# Substitutions in an antibody Fv against a CBS domain-containing protein

The target was a CBS domain-containing protein, with this sequence: MRSIKVRDCMTPQVITIPPTMEVVEAIRILLENDITAVPVVDENGGLVGILSETDCLQGTLMGGYFSQEGSIVGESMTRDVLTVSPYDDIITAYEHFMKAHAFRVPVIEDSALVGMLSPKDVMSAVLEFYETPTTHKAV

The starting Fv, numbered sequentially along each chain, was: VH: EVTLKESGPALVKPTQTLTLTCTFSGFSGSVSVVPAGWIRQPPGKALEWLANIQVGDEKYYNPSLKNRLTISKDTSKNQVVLTMTNMDPVDTATYYCARLKNGYILVWGQGTMVTVSS VL: DIQMTQSPSSLSASVGDRVTITCLASEDIFNALAWYQQKPGKAPKLLIYARRKLQSGVPSRFSGSGSGTDYTLTISSLQPEDFATYYCQQYYSTSSTFGGGTKVEIK

Structure prediction before any mutation:
């Protein structure tokens, strides 16, 4: 019985946005696609940040509200991005969420963005583990 | 609730260029904020993916057709456009547009039949 | 390109039967698999995504399973409205592919 890996439960084909996008447009993307964070990539596809719901609120409520100018993604995004490997087990992913207070993390393989892992993805995998008796009984 | 409607010619001659448009309608159906795509189905045959356009305007094409396909969006008209050059009778099919989520098709258009014959 | 081999190409079944349809991917697709139902003259409809997650409004008699390269759609008790053609789709790669389809007919 193999352990559950990040690649078994991650969301592939990730929506990404450029750092030059206005934060209000990024909010529309988060809401329309029912996601809580989005990776920010440069023109070469390199991961340069992540924009969360919290980052969006800070960018609009603090920046736009007081300054009357819109904020762009690059100004509001988190630059120190916690990532995981598709080969990590979900326990490793959980420890990353706990230690970094991250609620959605990019999955990187060989410097390429290959997916996203959310708490919902991990919870779905945990539920399947406990509802599959042979898997549940494996040590 | 998003609805999709394809429009374009029902008949195209060999070698001509096909242009199909897909109009998104409904409360949250803006082409600028959701990924979209095109799929076709020859009569009595399987589904074949053609092209996707992502939120960030990144485009992906079926490799066997990529030199013939162009996908774009017109946000002012809330439309996704597919252009396919050098049409041939084997390209006769129903063409579907799609609203995508994470790579799978969440919403299909009703489809438009395109016949290629002289 | 990731090839999807769907089997059987057709099957005959009676109302109440348990029906199983399989898709085999040429390489690991990491559960990025969707299932669609298509009735004659209609557009396909999403049934299942992420290998096993049921789309809203789809009856619970539909279920998905599998991992790696081998995936299965099961209809636990076939109903008259379930006679249709079913397609799998891998969406792991940006070059998405469909299985060849399985036509489910009345015996």
């Amino acid at each position: 019985m193999r352990s559950i890996k990040v690649r078994d439960c991650m969301t592939p084909q990730v929506i990404t946005i450029p750092p030059t996008m206005e934060v209000v447009e990024a909010i529309r993307i988060l809401l329309e696609n029912d996601i809580t964070a989005v990776p920010v990539v440069d023109e070469n596809g390199g991961l340069v940040g992540i924009l969360s719901e919290t980052d969006c609120l800070q960018g609009t409520l603090m920046g736009g509200y007081f300054s009357q100018e819109g904020s762009i993604v690059g100004e509001s995004m988190t630059r120190d991005v916690l990532t995981v490997s598709p080969y990590d087990d979900i326990i490793t992913a959980y420890e990353h969420f706990m230690k970094a207070h991250a609620f959605r993390v990019p999955v990187i393989e060989d410097s390429a963005l290959v997916g996203m892992l959310s708490p919902k993805d991990v919870m779905s995998a945990v539920l399947e583990f406990y509802e599959t008796p042979t898997t549940h009984k494996a040590v | 609730e998003v609805t999709l409607k394809e429009s374009g010619p029902a008949l195209v001659k060999p070698t001509q260029t096909l242009t199909l448009t897909c109009t998104f309608s409904g409360f949250s159906g803006s082409v600028s904020v959701v990924p979209a795509g095109w799929i076709r189905q020859p009569p009595g045959k399987a589904l074949e993916w053609l092209a996707n356009i992502q939120v960030g305007d990144e485009k992906y094409y079926n490799p066997s057709l990529k030199n013939r396909l162009t996908i774009s969006k017109d946000t002012s008209k809330n439309q996704v456009v597919l252009t396919m050059t050098n049409m041939d009778p084997v390209d006769t099919a129903t063409y579907y547009c799609a609203r995508l989520k994470n790579g799978y098709i969440l919403v299909w258009g009703q489809g438009t039949m395109v016949t290629v014959s002289s | 390109d990731i090839q999807m081999t769907q089997s059987p190409s057709s099957l005959s079944a009676s109302v109440g039967d348990r029906v199983t349809i399989t898709c085999l991917a040429s390489e690991d697709i990491f559960n990025a698999l969707a299932w669609y139902q298509q009735k004659p003259g209609k557009a396909p409809k999403l049934l299942i995504y992420a290998r096993r997650k049921l789309q809203s409004g789809v009856p619970s008699r539909f279920s998905g399973s599998g991992s790696g390269t081998d995936y299965t759609l099961t209809i636990s008790s076939l109903q008259p409205e379930d006679f249709a053609t079913y397609y799998c789709q891998q969406y792991y790669s940006t070059s998405s592919t469909f299985g060849g389809g399985t036509k489910v007919e009345i015996k």

All structures and outcomes were computed predictions, with nothing measured in the laboratory.

## VH G56A

Predicted binding of the VH G56A mutant was stronger than that of the starting design. In CDR-H2, glycine and alanine alike only grazed target Thr16, but VH Val34 now packed against target Glu32 and VH Pro35 against target Ile15. Alanine restricts the backbone more than glycine does, so it may have steadied the loop and helped neighbouring CDR-H1 settle onto the target. The substitution was carried forward.

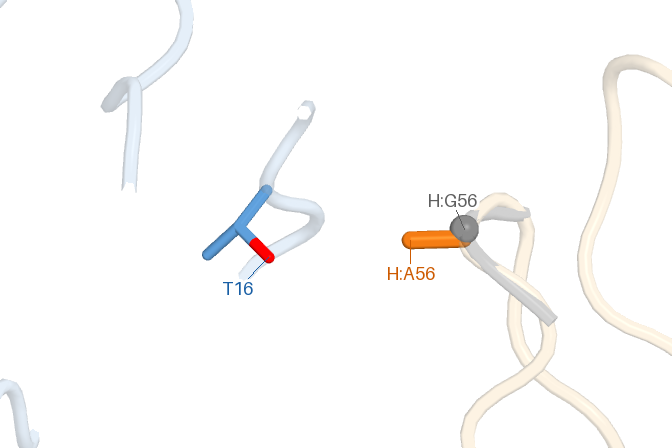
VH G56A beside target Thr16, with the old side chain in gray, the new one in orange and the target in blue. Dashes in these pictures mark polar contacts in a single prediction; only those that persist from model to model count as bonds in the text.

## VH E58Q

The computed verdict on VH E58Q was beneficial. VH Glu58, also in CDR-H2, had made no steady contact with the target, whereas glutamine formed a hydrogen bond to target Thr16. An amide has about the reach of a carboxylate, but it can donate hydrogen bonds and costs less to desolvate, which probably suited this uncharged partner. The substitution was kept.

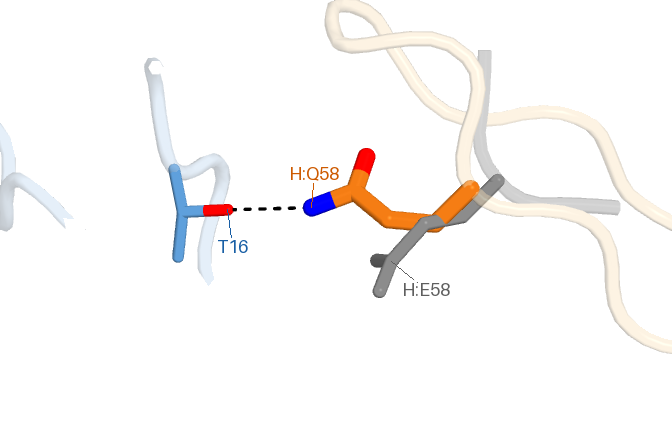
VH E58Q with target Thr16.

## VL F30L

In the prediction, VL F30L seemed to hurt binding severely. VL Phe30 in CDR-L1 had rested against target Arg7. Leucine touched both Arg7 and Met10 of the target, and VL Asp28 gained a salt bridge to that arginine. These added contacts did not explain the decline, and phenylalanine stayed in the best design so far.

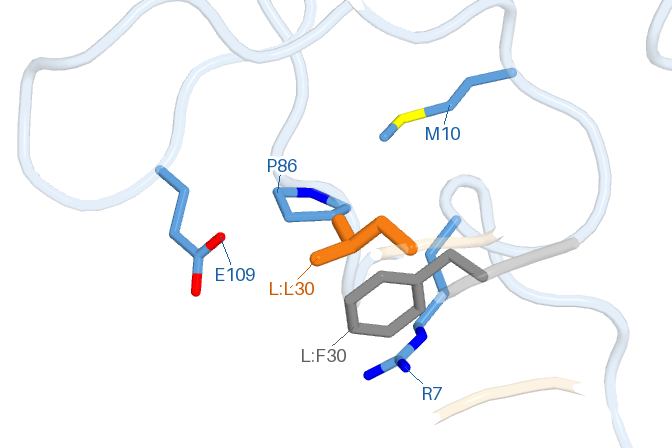
VL F30L among target Arg7, Met10, Pro86 and Glu109.

## VH S28H

Once VH S28H was introduced, the Fv was predicted to bind neither more tightly nor more weakly. The serine in CDR-H1 had formed a hydrogen bond to target Glu32, which histidine merely brushed. That bond apparently contributed little, perhaps because water could replace it. The substitution was not adopted.

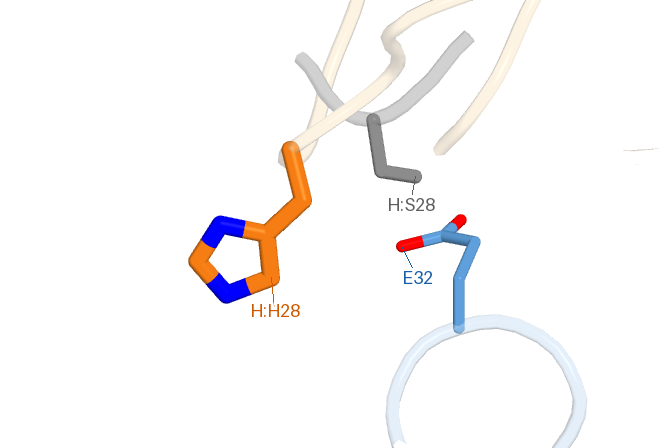
VH S28H with target Glu32.

## VH N52S

With VH N52S in place, modelled binding stayed about level. Neither asparagine nor serine at this CDR-H2 position had a lasting contact with the target, consistent with the lack of effect. The best design so far was unchanged.

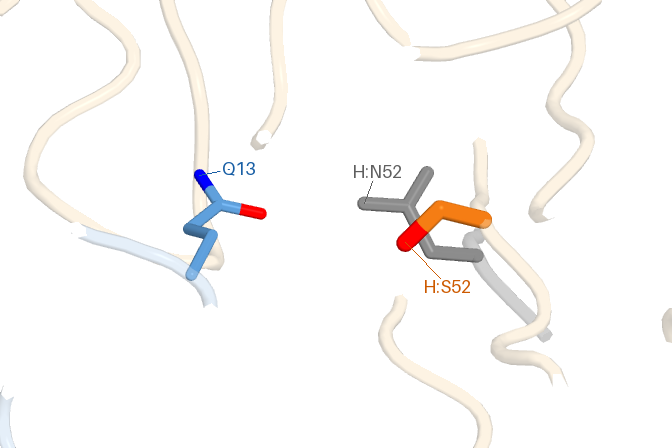
VH N52S with target Gln13.

## VL A32G + T94N

Computed affinity for the VL A32G + T94N mutant was higher than for the best design so far. VL residue 32, in CDR-L1, only skimmed target Pro12 before and after. In CDR-L3, asparagine turned threonine's marginal contact with target Gln13 into a hydrogen bond, an interaction to which its amide is well suited.

Elsewhere, VH Asn102 gained a hydrogen bond to the backbone of target Gln13, while the VL Tyr91 backbone lost its bond to that residue. VL Asp28 formed a salt bridge with target Arg7, and VL Phe30 reached target Met10. The rearranged bonding around the glutamine was a plausible source of the gain, although neither substitution could be credited alone. Both were carried forward.

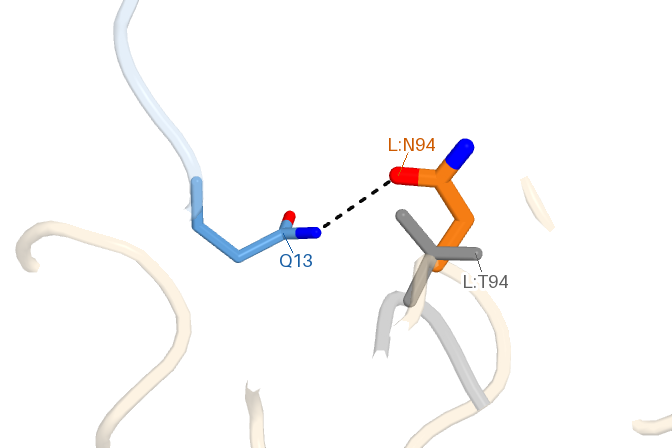
VL T94N with target Gln13.

## VH L106K

VH L106K was judged inconsequential for predicted binding. Although the position belonged to CDR-H3, neither leucine nor lysine engaged the target, so the new charge had no partner across the interface. Leucine was retained.

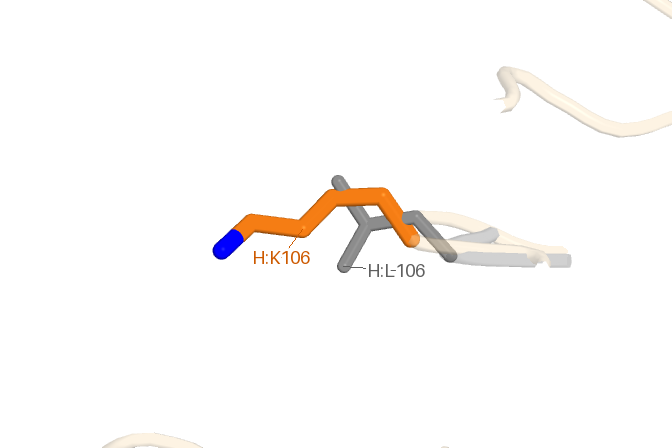
VH L106K, with no target residue near enough to be drawn.

## VH Q54G

VH Q54G seemed not to matter for modelled binding. The glutamine in CDR-H2 had made only glancing contact with target Gln13, and glycine made no steady contact at all. The side chain appeared dispensable, but its removal offered no advantage and was not kept.

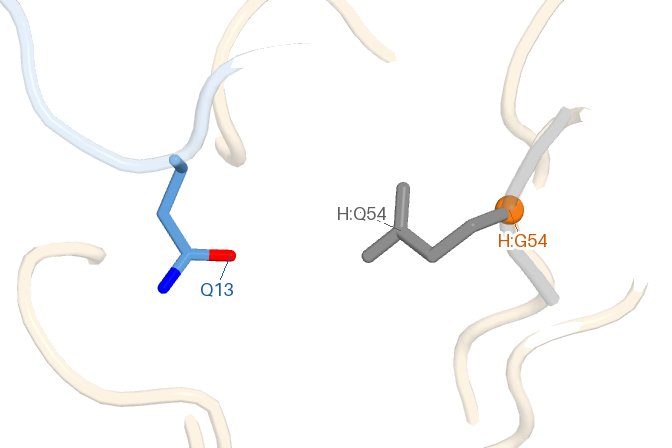
VH Q54G with target Gln13.

## VL N31R

Once VL N31R was introduced, the Fv became a much weaker binder in the prediction. Arginine preserved the hydrogen bond that this CDR-L1 asparagine had made to the backbone of target Asp8, packed against that residue and added a salt bridge to target Glu128. However, VH Asn102 lost its bond to the target Gln13 backbone, and VL Phe30 lost its packing against target Tyr87. Accommodating the long side chain may have shifted the Fv at a cost that the salt bridge could not repay. The mutant was set aside.

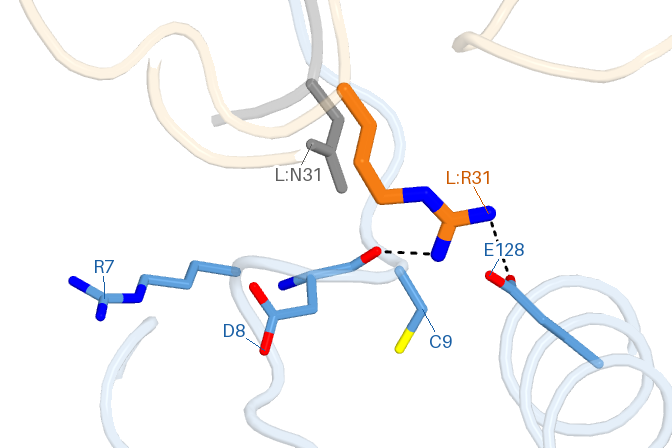
VL N31R among target Arg7, Asp8, Cys9 and Glu128.

## VL F30G

With VL F30G in place, predicted binding rose. The phenyl ring had lain against target Arg7, Met10 and Tyr87, whereas glycine scarcely touched target Arg7 and Asp8. Nearby VL Asp28 now packed against target Arg7 and bonded to it through its own backbone. It also came close to the like charge of target Asp8, whose backbone lost its hydrogen bond from VL Asn31.

Smaller size alone was an unlikely explanation, since leucine had fared so poorly here, albeit in an earlier background. The absence of a side chain, or glycine's backbone freedom, may have let CDR-L1 settle differently on the target. The substitution was carried forward.

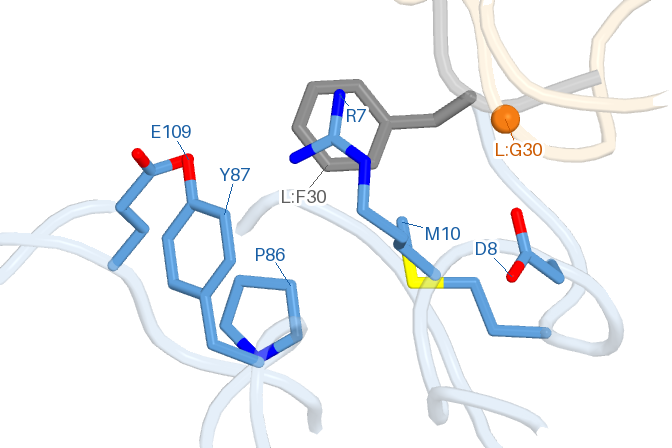
VL F30G among target Arg7, Asp8, Met10, Pro86, Tyr87 and Glu109.

## VL S93Q

The computed verdict on VL S93Q was detrimental. Either residue at this CDR-L3 position bonded to target Gln13 through its backbone, so the longer side chain added no contact. Hydrogen bonds to that target glutamine were gained by the backbones of VL Tyr91 and Ser95, but lost by VL Asn94 and the VL Tyr92 backbone. VH Lys101 also lost its bond to the backbone of target Asn33. The loop seemed to have adopted a less favorable arrangement, and serine was retained.

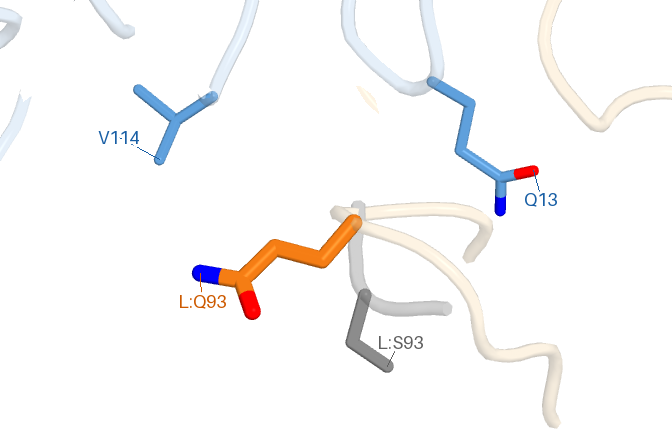
VL S93Q with target Gln13 and Val114.

## VL G30Y + Y91Q

VL G30Y + Y91Q appeared to hurt predicted binding greatly. Where glycine had hardly met the target, VL Tyr30 packed against target Arg7, Met10, Glu109 and Val114 and formed a hydrogen bond to the glutamate. In CDR-L3, VL Gln91 only grazed target Pro12 and Gln13, giving up tyrosine's packing against the proline.

VH Ser32 gained a hydrogen bond to target Glu25, and VL Tyr92 reached target Val114. However, VH Arg99, Lys101 and Asn102 lost their bonds to the target backbone at Glu32, Asn33 and Gln13, respectively. The loosening of CDR-H3 may have outweighed the new contacts, although the effects of the two substitutions could not be separated. Neither was kept.

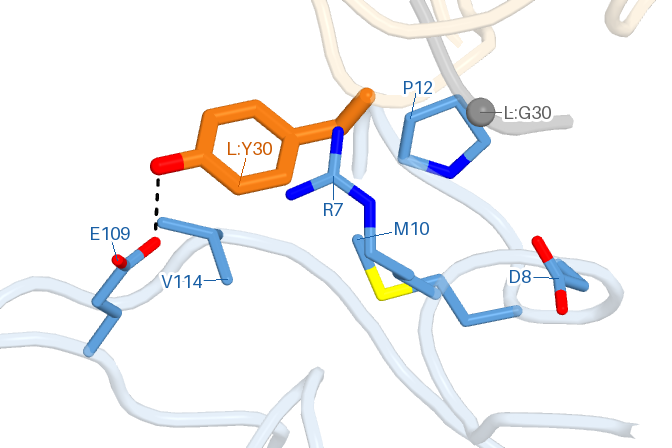
VL G30Y among target Arg7, Asp8, Met10, Pro12, Glu109 and Val114.

## VH G29D + VL Y91K

Once VH G29D + VL Y91K was introduced, the Fv was expected to bind far more weakly. In CDR-H1, aspartate placed a negative charge near target Glu32, which glycine had only brushed. VL Lys91 lay against target Gln13, abandoning tyrosine's contact with target Pro12.

VH Lys101 exchanged its hydrogen bond to the target Asn33 backbone for a salt bridge with target Asp34. VL Tyr92 gained bonds to target Arg7 and Glu109, but both it and VH Asn102 lost theirs to target Gln13. Charge repulsion, loss of the aromatic ring against proline, or both could have been responsible. The pair was discarded.

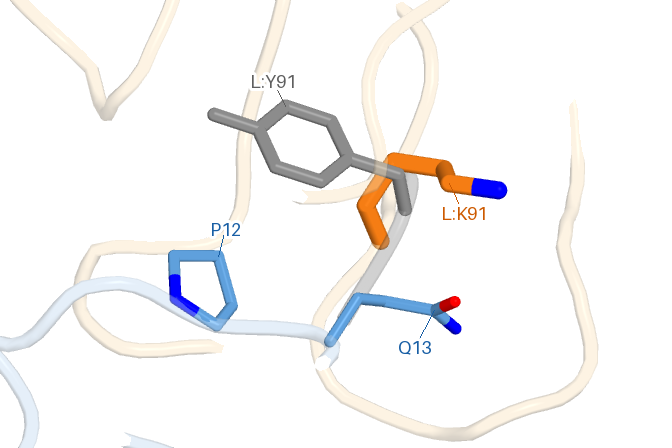
VL Y91K with target Pro12 and Gln13.

## VH N102V

With VH N102V in place, modelled binding fell. The asparagine in CDR-H3 had packed against target Thr11 and bonded to the target Gln13 backbone. Valine touched both residues, but its side chain could not form a hydrogen bond. The bonds from VH Lys101 to target Asn33 and from VL Tyr92 to target Gln13 also disappeared. New ones from VH Ser32, VL Tyr91 and VL Tyr92 to target Glu25, Gln13 and Arg7, respectively, apparently did not compensate. Asparagine was retained.

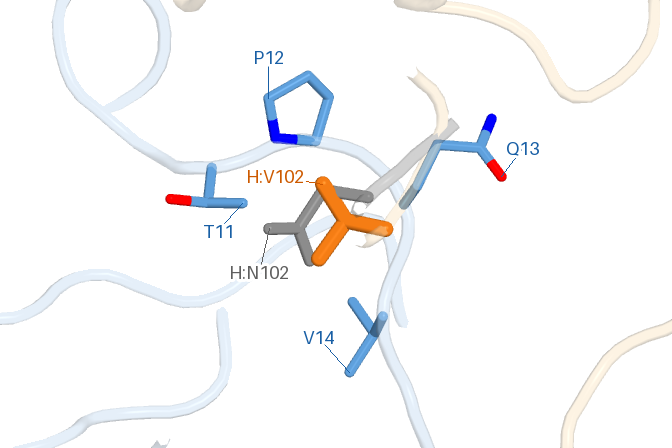
VH N102V beside target Thr11, Pro12, Gln13 and Val14.

## VH N102Y + VL S93N

Predicted binding strength for the VH N102Y + VL S93N mutant was lower than for the best design so far. VH Tyr102 kept the packing against target Thr11 and added target Ile35, but lacked asparagine's bond to the target Gln13 backbone. VL Asn93 preserved serine's backbone bond to that glutamine. The surrounding hydrogen bonds changed just as they had with VL S93Q, including the losses at VH Lys101, VL Tyr92 and VL Asn94. Both positions had been sensitive when changed singly, so either substitution might have contributed. Neither was adopted.

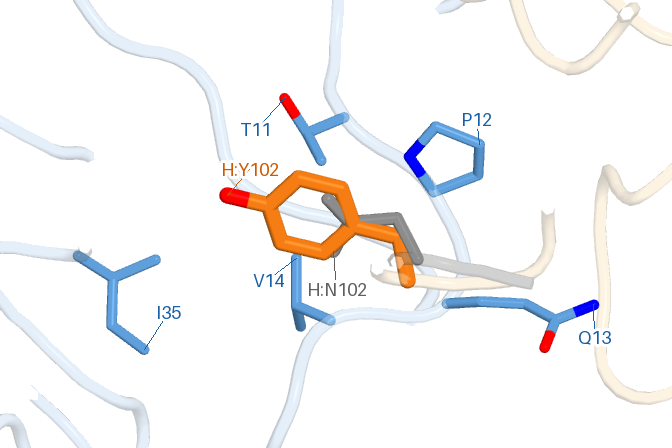
VH N102Y among target Thr11, Pro12, Gln13, Val14 and Ile35.

## The final design

The best design overall combined VH G56A + E58Q with VL F30G + A32G + T94N. It was predicted to bind far better than the starting Fv, and its interface was modelled with confidence.

Its sequence was: VH: EVTLKESGPALVKPTQTLTLTCTFSGFSGSVSVVPAGWIRQPPGKALEWLANIQVADQKYYNPSLKNRLTISKDTSKNQVVLTMTNMDPVDTATYYCARLKNGYILVWGQGTMVTVSS VL: DIQMTQSPSSLSASVGDRVTITCLASEDIGNGLAWYQQKPGKAPKLLIYARRKLQSGVPSRFSGSGSGTDYTLTISSLQPEDFATYYCQQYYSNSSTFGGGTKVEIK

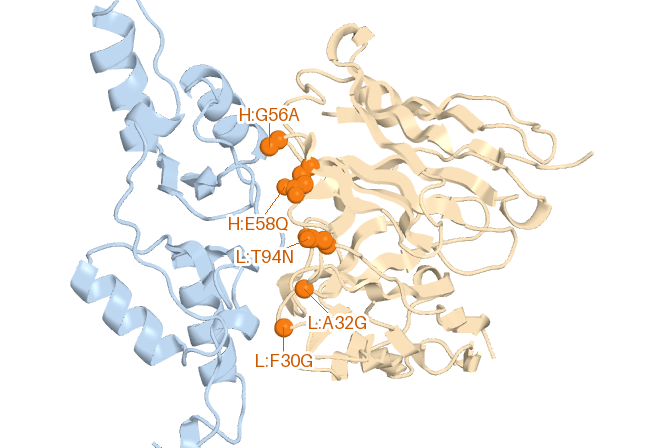
The final complex, with the target in pale blue, the Fv in pale orange and the side chains that differed from the start as orange spheres.

## What the predictions favored for this target

The predictions favored a binder that gripped the target loop from Met10 to Gln13. Aromatic VL Tyr91 and Tyr92 covered target Pro12 and Met10, while compact polar residues, VL Ser93, VL Asn94 and VH Asn102, bonded to target Gln13. At a second patch, nonpolar VH Val33, Val34, Pro35 and Val55 packed against target Ile15, Ile29 and Glu32, and basic VH Arg99 and Lys101 held the target backbone at Glu32 and Asn33.

Complementary charges completed the interface. VL Arg51, Arg52 and Lys53 paired with target Glu128, Glu131 and Asp121, and VL Asp28 with target Arg7, although none of these positions was varied. CDR-L1 did best with glycine at VL 30 and asparagine at VL 31, the latter bonding to the target backbone at Arg7, Cys9 and Met10. CDR-H2 did best with alanine at VH 56 and neutral glutamine at VH 58, though the bond to target Thr16 was not among the final contacts.

The predictions disfavored leucine at VL 30, arginine at VL 31, glutamine at VL 93 and valine at VH 102. Double mutants also cautioned, less conclusively, against replacing VL Tyr91 or placing an acid beside target Glu32. Added contacts were a poor guide on their own: every mutant that broke a hydrogen bond from CDR-H3 to the target backbone was predicted to bind more weakly, whatever it gained elsewhere.